Designing a minibinder for a bacterial DUF4132 domain-containing protein

Target sequence: MPFDPILPHRVKPSELELINPVWIDIEANPKEFVADQSLTYLWVLRDDGKVILGIEEPWKYPQAFSDAVREKLDEMRDHYEAQYQQNEKDGSGGHPTLAAWFDETGRADPRGGYAFLGGELKYDGQIGGWMLSNRSGRFGRGAGLTDGTVSEEAVLEAMSFAAQVIEAQTGLNVSIEVVRK

Starting binder: EERYVYQNREVRRLLALLFFSYYLLRKLVKDGGRGKVREAFKPALRLVRRYFRAVNGDRPYFFFRRR

Backbone model:
């Protein structure tokens, strides 16, 4: 296989305006994460090696959130829908905000962040465990796998590292799904 | 769509090591190339700690696996 290393992708400052309300650093707070098999989680592998989890399209699950977060869900939905209507290719929602860096005051770094890869983490009843996938426009198949600038082996290596982190921190039984196209 | 599922944990551990090695080398070369070799060690050491935590876990094997 050609040696096509995966490179981190920068998150634009405009993509950090509405941070996913479920932003979970599992390394920092492993005991606070309780996986819900009915939800689809988002994940990114940041350029500092951390895995950050979120919830895909959280406005679809308002009962999972406090009243304060529920008030923000409609704004988040409207923001992502407006970007999608403007033919913005990164309107998939959620993943870029997981790459955010926060300062000591809890503010997102205005210069943005970087992530190697990301996708979905979803329970699969057929295998009796969780499937970690690269289903993301920016960080998954768009990380160069579809156009061939990044090899499948490089993607699998990064996903393998992320899966090890997730299993070590959460105890979940994780398998890896690589989607090429 | 084309997709592949990987479940072998020993192979996954090897692949995670390959990513860790690549990332560590990238950090050292990139930061060293900018003349900031000493400043490259702290992020690299942090990554080493993350790798060992990912491989060994924070708890004894039987407690970790029982969840």
């Amino acid at each position: 296989m050609p040696f096509d290393p995966i490179l981190p992708h920068r998150v634009k400052p405009s993509e950090l305006e509405l941070i996913n309300p479920v932003w979970i650093d599992i390394e920092a707070n492993p005991k606070e994460f309780v996986a819900d098999q009915s939800l689809t989680y988002l994940w990114v592998l940041r350029d500092d090696g951390k895995v950050i989890l979120g919830i895909e399209e959280p406005w679809k699950y308002p009962q999972a959130f406090s009243d304060a977060v529920r008030e923000k869900l409609d704004e988040m939905r409207d923001h992502y829908e407006a970007q999608y209507q403007q033919n913005e290719k990164d309107g998939s929602g959620g993943h870029p905000t997981l790459a955010a860096w926060f300062d000591e005051t809890g503010r997102a770094d205005p210069r943005g962040g970087y992530a190697f890869l990301g996708g979905e983490l979803k329970y699969d009843g057929q295998i009796g465990g969780w499937m970690l996938s690269n289903r993301s426009g920016r960080f998954g198949r768009g990380a160069g796998l579809t156009d061939g600038t990044v090899s499948e082996e490089a993607v699998l290596e990064a996903m393998s590292f992320a899966a090890q982190v997730i299993e070590a921190q959460t105890g979940l039984n994780v398998s890896i799904e690589v989607v090429r196209k | 769509e084309e997709r592949y599922v990987y479940q072998n944990r020993e192979v996954r551990r090897l692949l995670a090591l390959l990513f860790f090695s690549y990332y560590l080398l990238r950090k050292l070369v990139k930061d060293g190339g900018r003349g900031k070799v000493r400043e490259a060690f702290k992020p690299a050491l942090r990554l080493v700690r993350r790798y060992f935590r990912a491989v060994n876990g924070d708890r004894p094997y039987f407690f970790f696996r029982r969840r």

All structures and effects of sequence changes described here are computed predictions, not measurements.

1. The first variant combines A16->Y, R50->S and F64->N. In the binder's first helix, A16 lies against the target's S160 and F161. In its second, R50 forms a salt bridge with target E27 and a hydrogen bond to the D48 backbone. Loop residue F64 has no steady contact. This binder is predicted to be a weaker hit than the starting design, which remains the working design. Its placement is uncertain, and either crowding at position 16 or the lost salt bridge could be responsible.

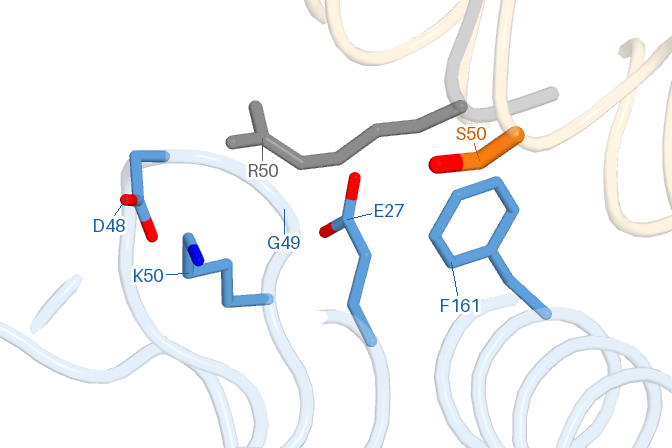
R50->S overlaid on the earlier pose near target E27, D48 and K50, with the old side chain gray, the new one orange and target residues blue. Here and below, any dashes link polar atoms that lie close in one sampled model; the text follows the consensus of the predictions, so the two can differ.

2. F64->W alone enlarges that loop residue. The modelled complex is about equally stable, so the change is not kept. Tryptophan finds no lasting contact either, suggesting that this position contributes little.

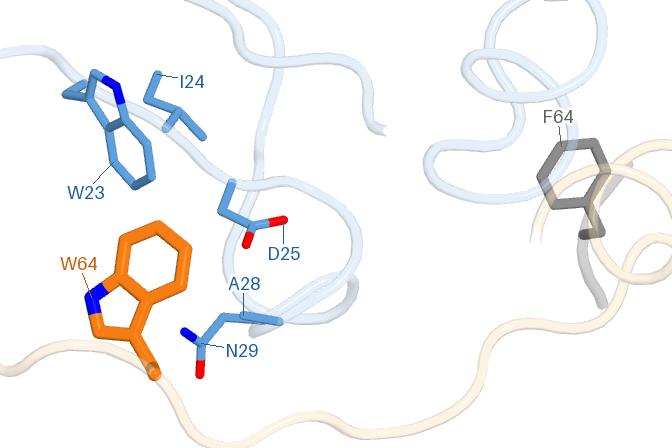
F64->W near target W23, I24 and D25, with the old binder overlaid on the new pose.

3. Next come F19->R, R26->M and R67->K. In the first helix, F19 nestles among the target's L45, F116, E157, A158 and F161, and R26 rests on target P8. Terminal R67 has no regular partner. For predicted binding, this is a large step backward. No reliable pose emerges. Putting a charge into F19's largely hydrophobic pocket is a plausible cause, though it is not tested alone.

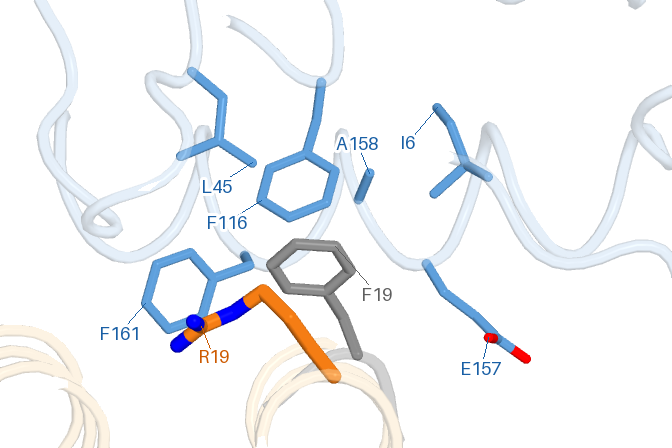
F19->R overlaid on the earlier pose among target L45, F116 and F161.

4. R9->I, A16->L and R26->F all alter the first helix. R9 makes a salt bridge with target E167 and a hydrogen bond to N173, while A16 meets S160 and F161, and R26 meets P8. The variant is expected to bind far more loosely than the working design. Its position on the target is unresolved. Isoleucine cannot replace R9's polar bonds, and leucine may be too big for alanine's space.

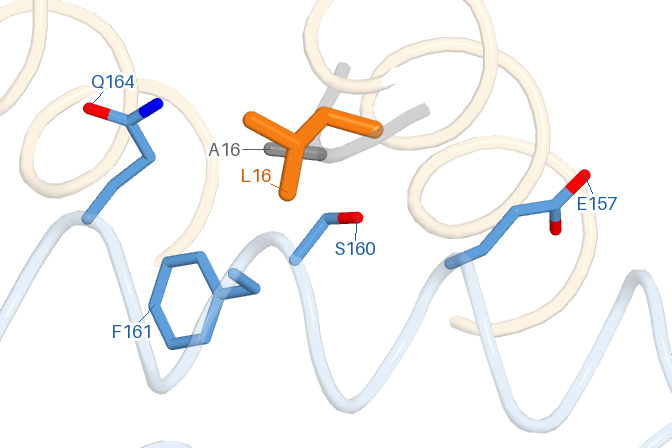
A16->L beside target S160, F161 and Q164.

5. This variant pairs Y4->F with R26->E. Y4, on the binder's strand, bonds backbone to backbone with target V178, and R26 touches P8. The result is a weaker predicted hit, with no dependable pose. Phenylalanine can make the same backbone bond, so the charge reversal at position 26 is a reasonable but unproven suspect.

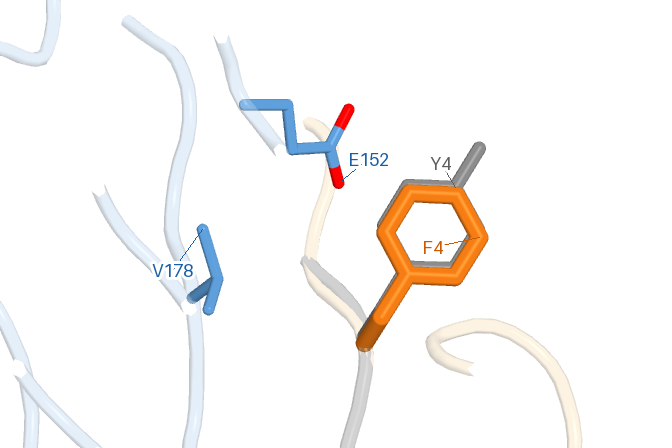
Y4->F near target E152 and V178.

6. L15->F changes a first-helix residue lying against the target's L156 and E157. The computed complex is about as stable as before, and the starting design stays. The ring keeps the same partners, and binder Y4 now touches target E152. The site appears to accept a larger hydrophobic group without rewarding it.

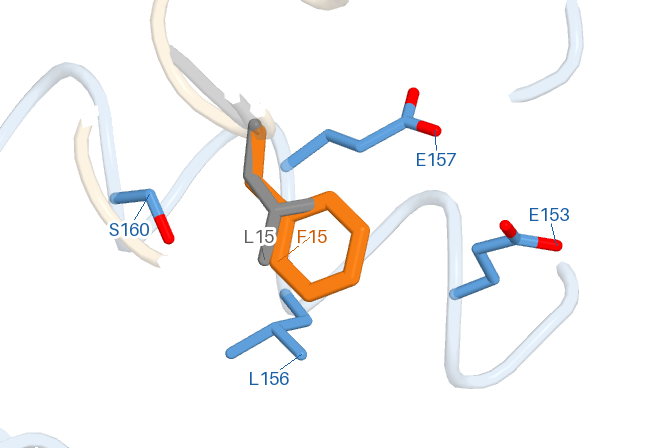
L15->F beside target L156 and E157.

7. Y4->R and R49->F alter the strand residue paired with target V178 and a second-helix residue with no steady contact. In terms of predicted binding, this is an improvement, and it becomes the working design. R4 keeps the backbone bond but sits near the like-charged target R180, while F49 has no consistent partner in this model. These contacts do not explain the gain.

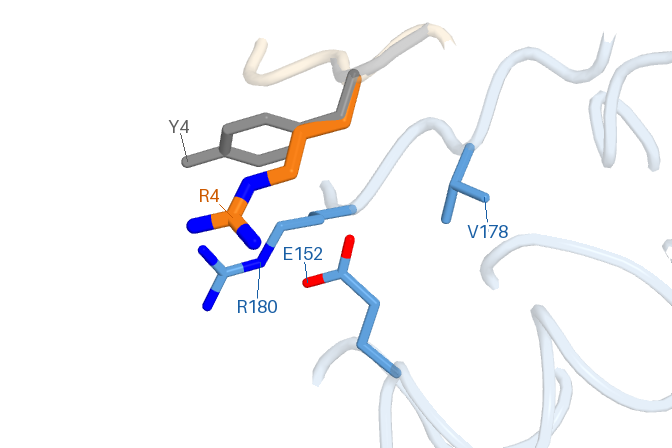
Y4->R near target E152, V178 and R180.

8. F20->R replaces a first-helix ring that touches the target's F161. The binder is predicted to bind more tightly, and the change is carried forward. Arginine still lies against F161, plausibly because its long chain and flat, charged tip suit an aromatic face. Elsewhere, binder R4 gains a salt bridge with target E152, while R50 loses its bonds to target E27 and D48. The benefit may therefore come partly from a shift in how the binder sits.

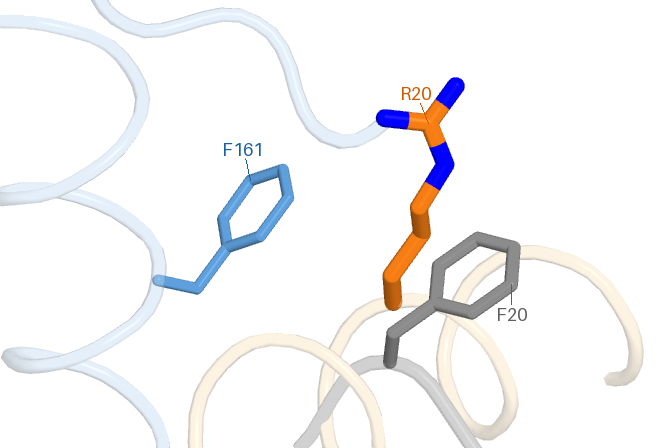
F20->R against target F161.

9. V5->I, K27->R and R38->S arrive together. Strand residue V5 contacts target M131, and first-helix K27 only grazes D48. From the second helix, R38 lies along the target's D4, P5 and L7 and hydrogen-bonds to the P5 backbone. This is a much weaker predicted hit than the working design. I5 still meets M131, but neither R27 nor S38 holds a contact. Serine is probably too short to reach the target's N-terminal loop.

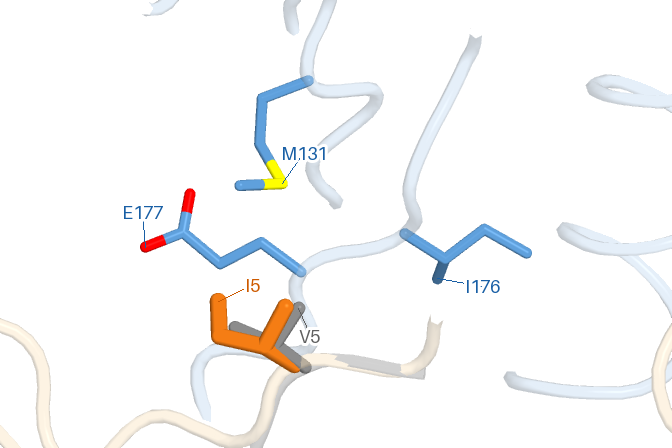
V5->I near target M131, I176 and E177.

10. K27->R and R38->S are now tried with V5 left in place, again replacing the residues beside target D48 and the N-terminal loop. The modelled complex is far less stable and has no well-defined pose. This pair is thus enough for a large loss. R38 is the likelier source, since it has much more contact to give up.

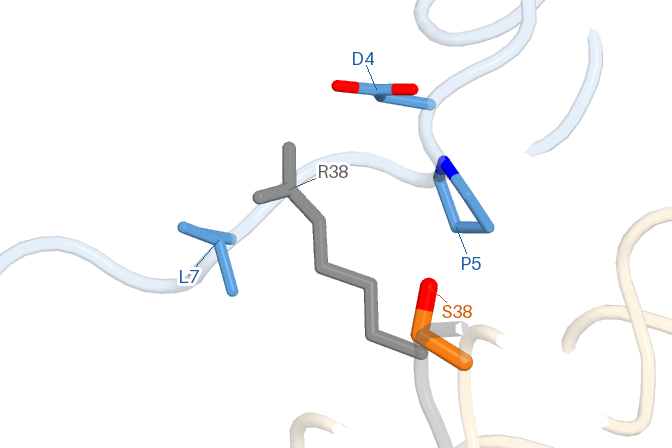
R38->S overlaid on the earlier pose beside target D4, P5 and L7.

11. E1->W, R9->Y and K42->N each replace a salt-bridging residue. At the binder's tip, E1 pairs with target R135, while R9 pairs with E167 and second-helix K42 with D4. Predicted binding takes a large step backward. The binder cannot be placed with confidence. Losing charge pairs at widely separated sites could account for this, although their shares are unknown.

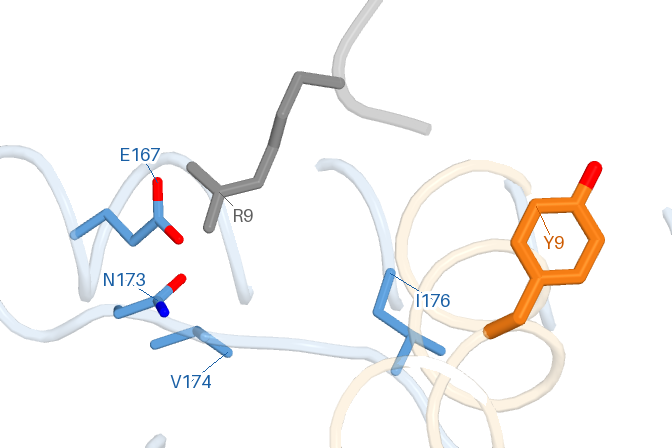
R9->Y overlaid on the earlier pose near target E167 and N173.

12. Y23->L comes with F64->Y. First-helix Y23 covers the target's D48, G49, F116 and F161, whereas F64 remains without a partner. Binding is expected to be looser than in the working design. Leucine retains these contacts except D48, and Y64 adds none. Since position 64 tolerated tryptophan, the shorter reach at position 23 seems the more probable cause.

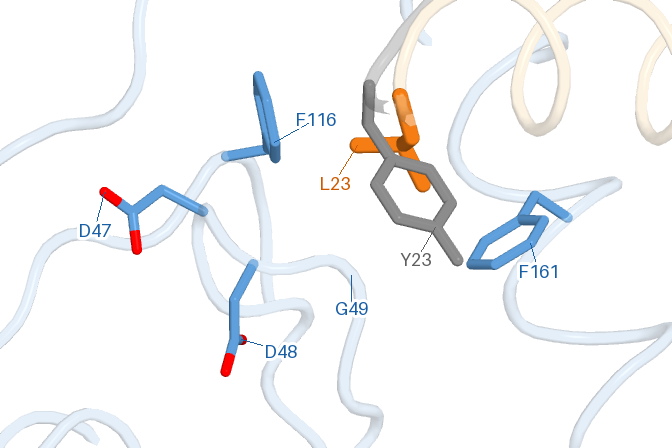
Y23->L near target D48, G49, F116 and F161.

13. L15->E and F49->Y change one residue in each helix. L15 leans on target L156 and E157, and in the current working design F49 contacts target F3, E153 and L156. The variant is a much weaker predicted hit, with no trustworthy pose. Glutamate would put a negative charge beside E157, and tyrosine's hydroxyl might be awkward to bury. Either could contribute.

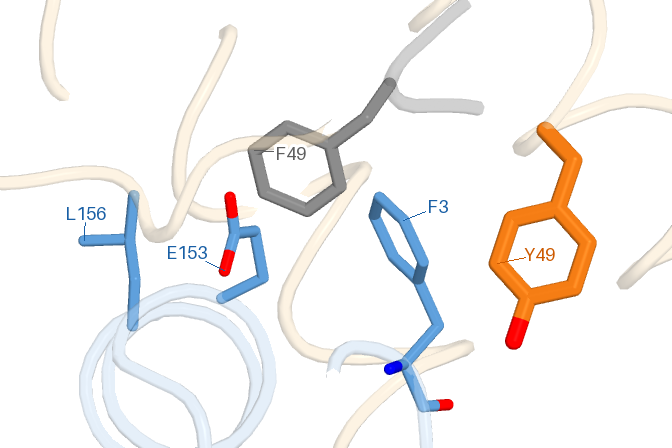
F49->Y overlaid on the earlier pose near target F3, E153 and L156.

14. Y61->F removes a hydroxyl from a binder loop residue that has no steady target contact. The complex is computed to be less stable. F61 makes no contact either, but the interface shifts: binder K42 loses its salt bridge to target D4, while R38 gains one to E157. Any effect is presumably indirect, as the local contacts offer no explanation.

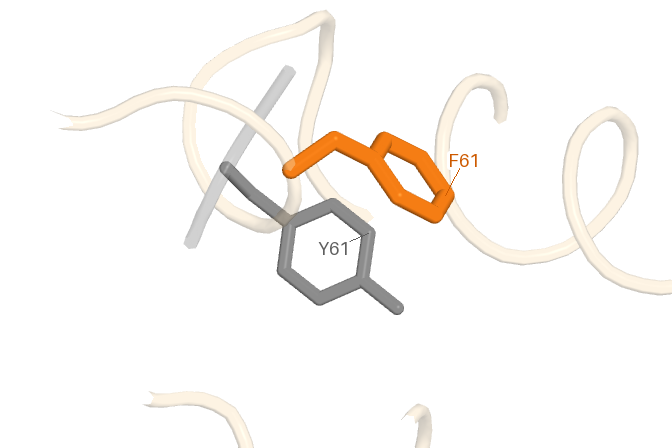
Y61->F with the old binder overlaid on the new pose and no target residue close enough to draw.

15. This variant combines V5->I, V11->L and P43->E. V5 touches target M131, while V11 and P43, in the first and second helices, have no regular partners. Predicted binding improves, and all three changes enter the working design. I5 now reaches target E177 as well as M131, L11 brushes L156, and E43 stays out of contact. Fuller packing may help, as may removing a proline from a helix, but no change can be credited alone.

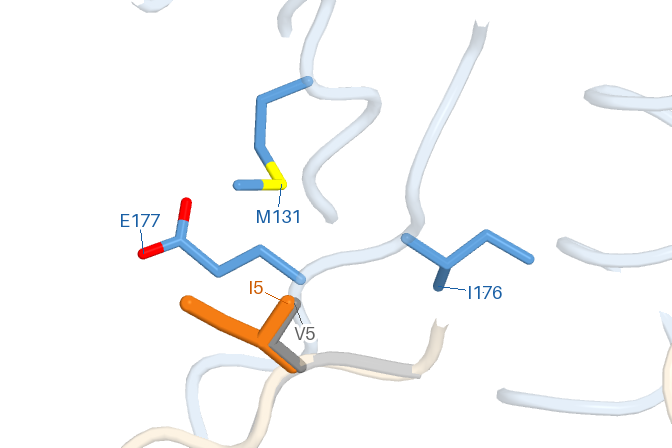
V5->I beside target M131 and E177.

16. R26->N shortens the first-helix side chain resting on target P8. The binder is predicted to bind far more loosely, so the change is dropped. Asparagine loses P8, and binder F19 and Y22 both lose contacts with target I6. Arginine seems to help secure this loop. Length alone may not suffice, since methionine, phenylalanine and glutamate also appeared here in poorer variants, albeit alongside other changes.

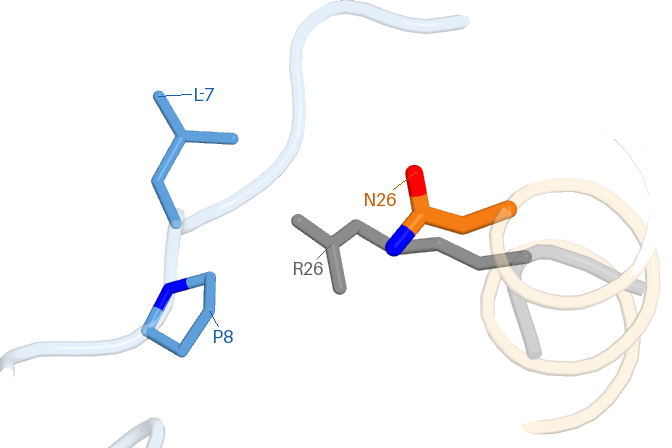
R26->N near target L7 and P8.

The best design is variant 15, which carries Y4->R, V5->I, V11->L, F20->R, P43->E and R49->F. It has a confidently modelled interface and is predicted to bind far better than the starting design.

Final binder: EERRIYQNRELRRLLALLFRSYYLLRKLVKDGGRGKVREAFKEALRLVFRYFRAVNGDRPYFFFRRR

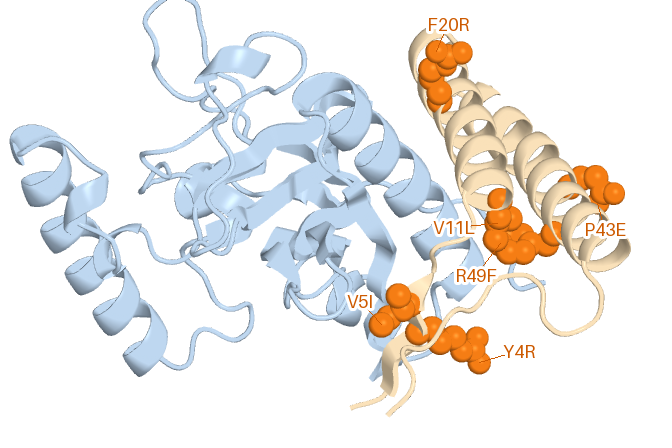
The final complex, with the target pale blue, the binder pale orange and side chains that differ from the start as orange spheres.

The predictions favor a binder that engages three parts of this target. Along the target strand from I176 to R180, binder residues 2, 4 and 6 pair through their backbones. Beside them, E1, R3 and R4 meet opposite charges on target R135, E177 and E152, and I5 covers M131.

At the target helix from E152 to E167, the favored designs keep a small A16, hydrophobic residues at 15 and 49, and aromatic F19 and Y23 against target F116 and F161. Arginine suits position 20 beside F161, while R9 and R12 pair with E167. At the target's N-terminal loop, long basic side chains are favored, with R26 on P8, R38 along D4 to L7, and K42 paired with D4.

The predictions argue against shortening these basic residues, adding bulk at 16, or introducing charge at 15 or 19, although most of that evidence comes from combined changes. Even a residue away from the interface, such as Y61, may not be free to change.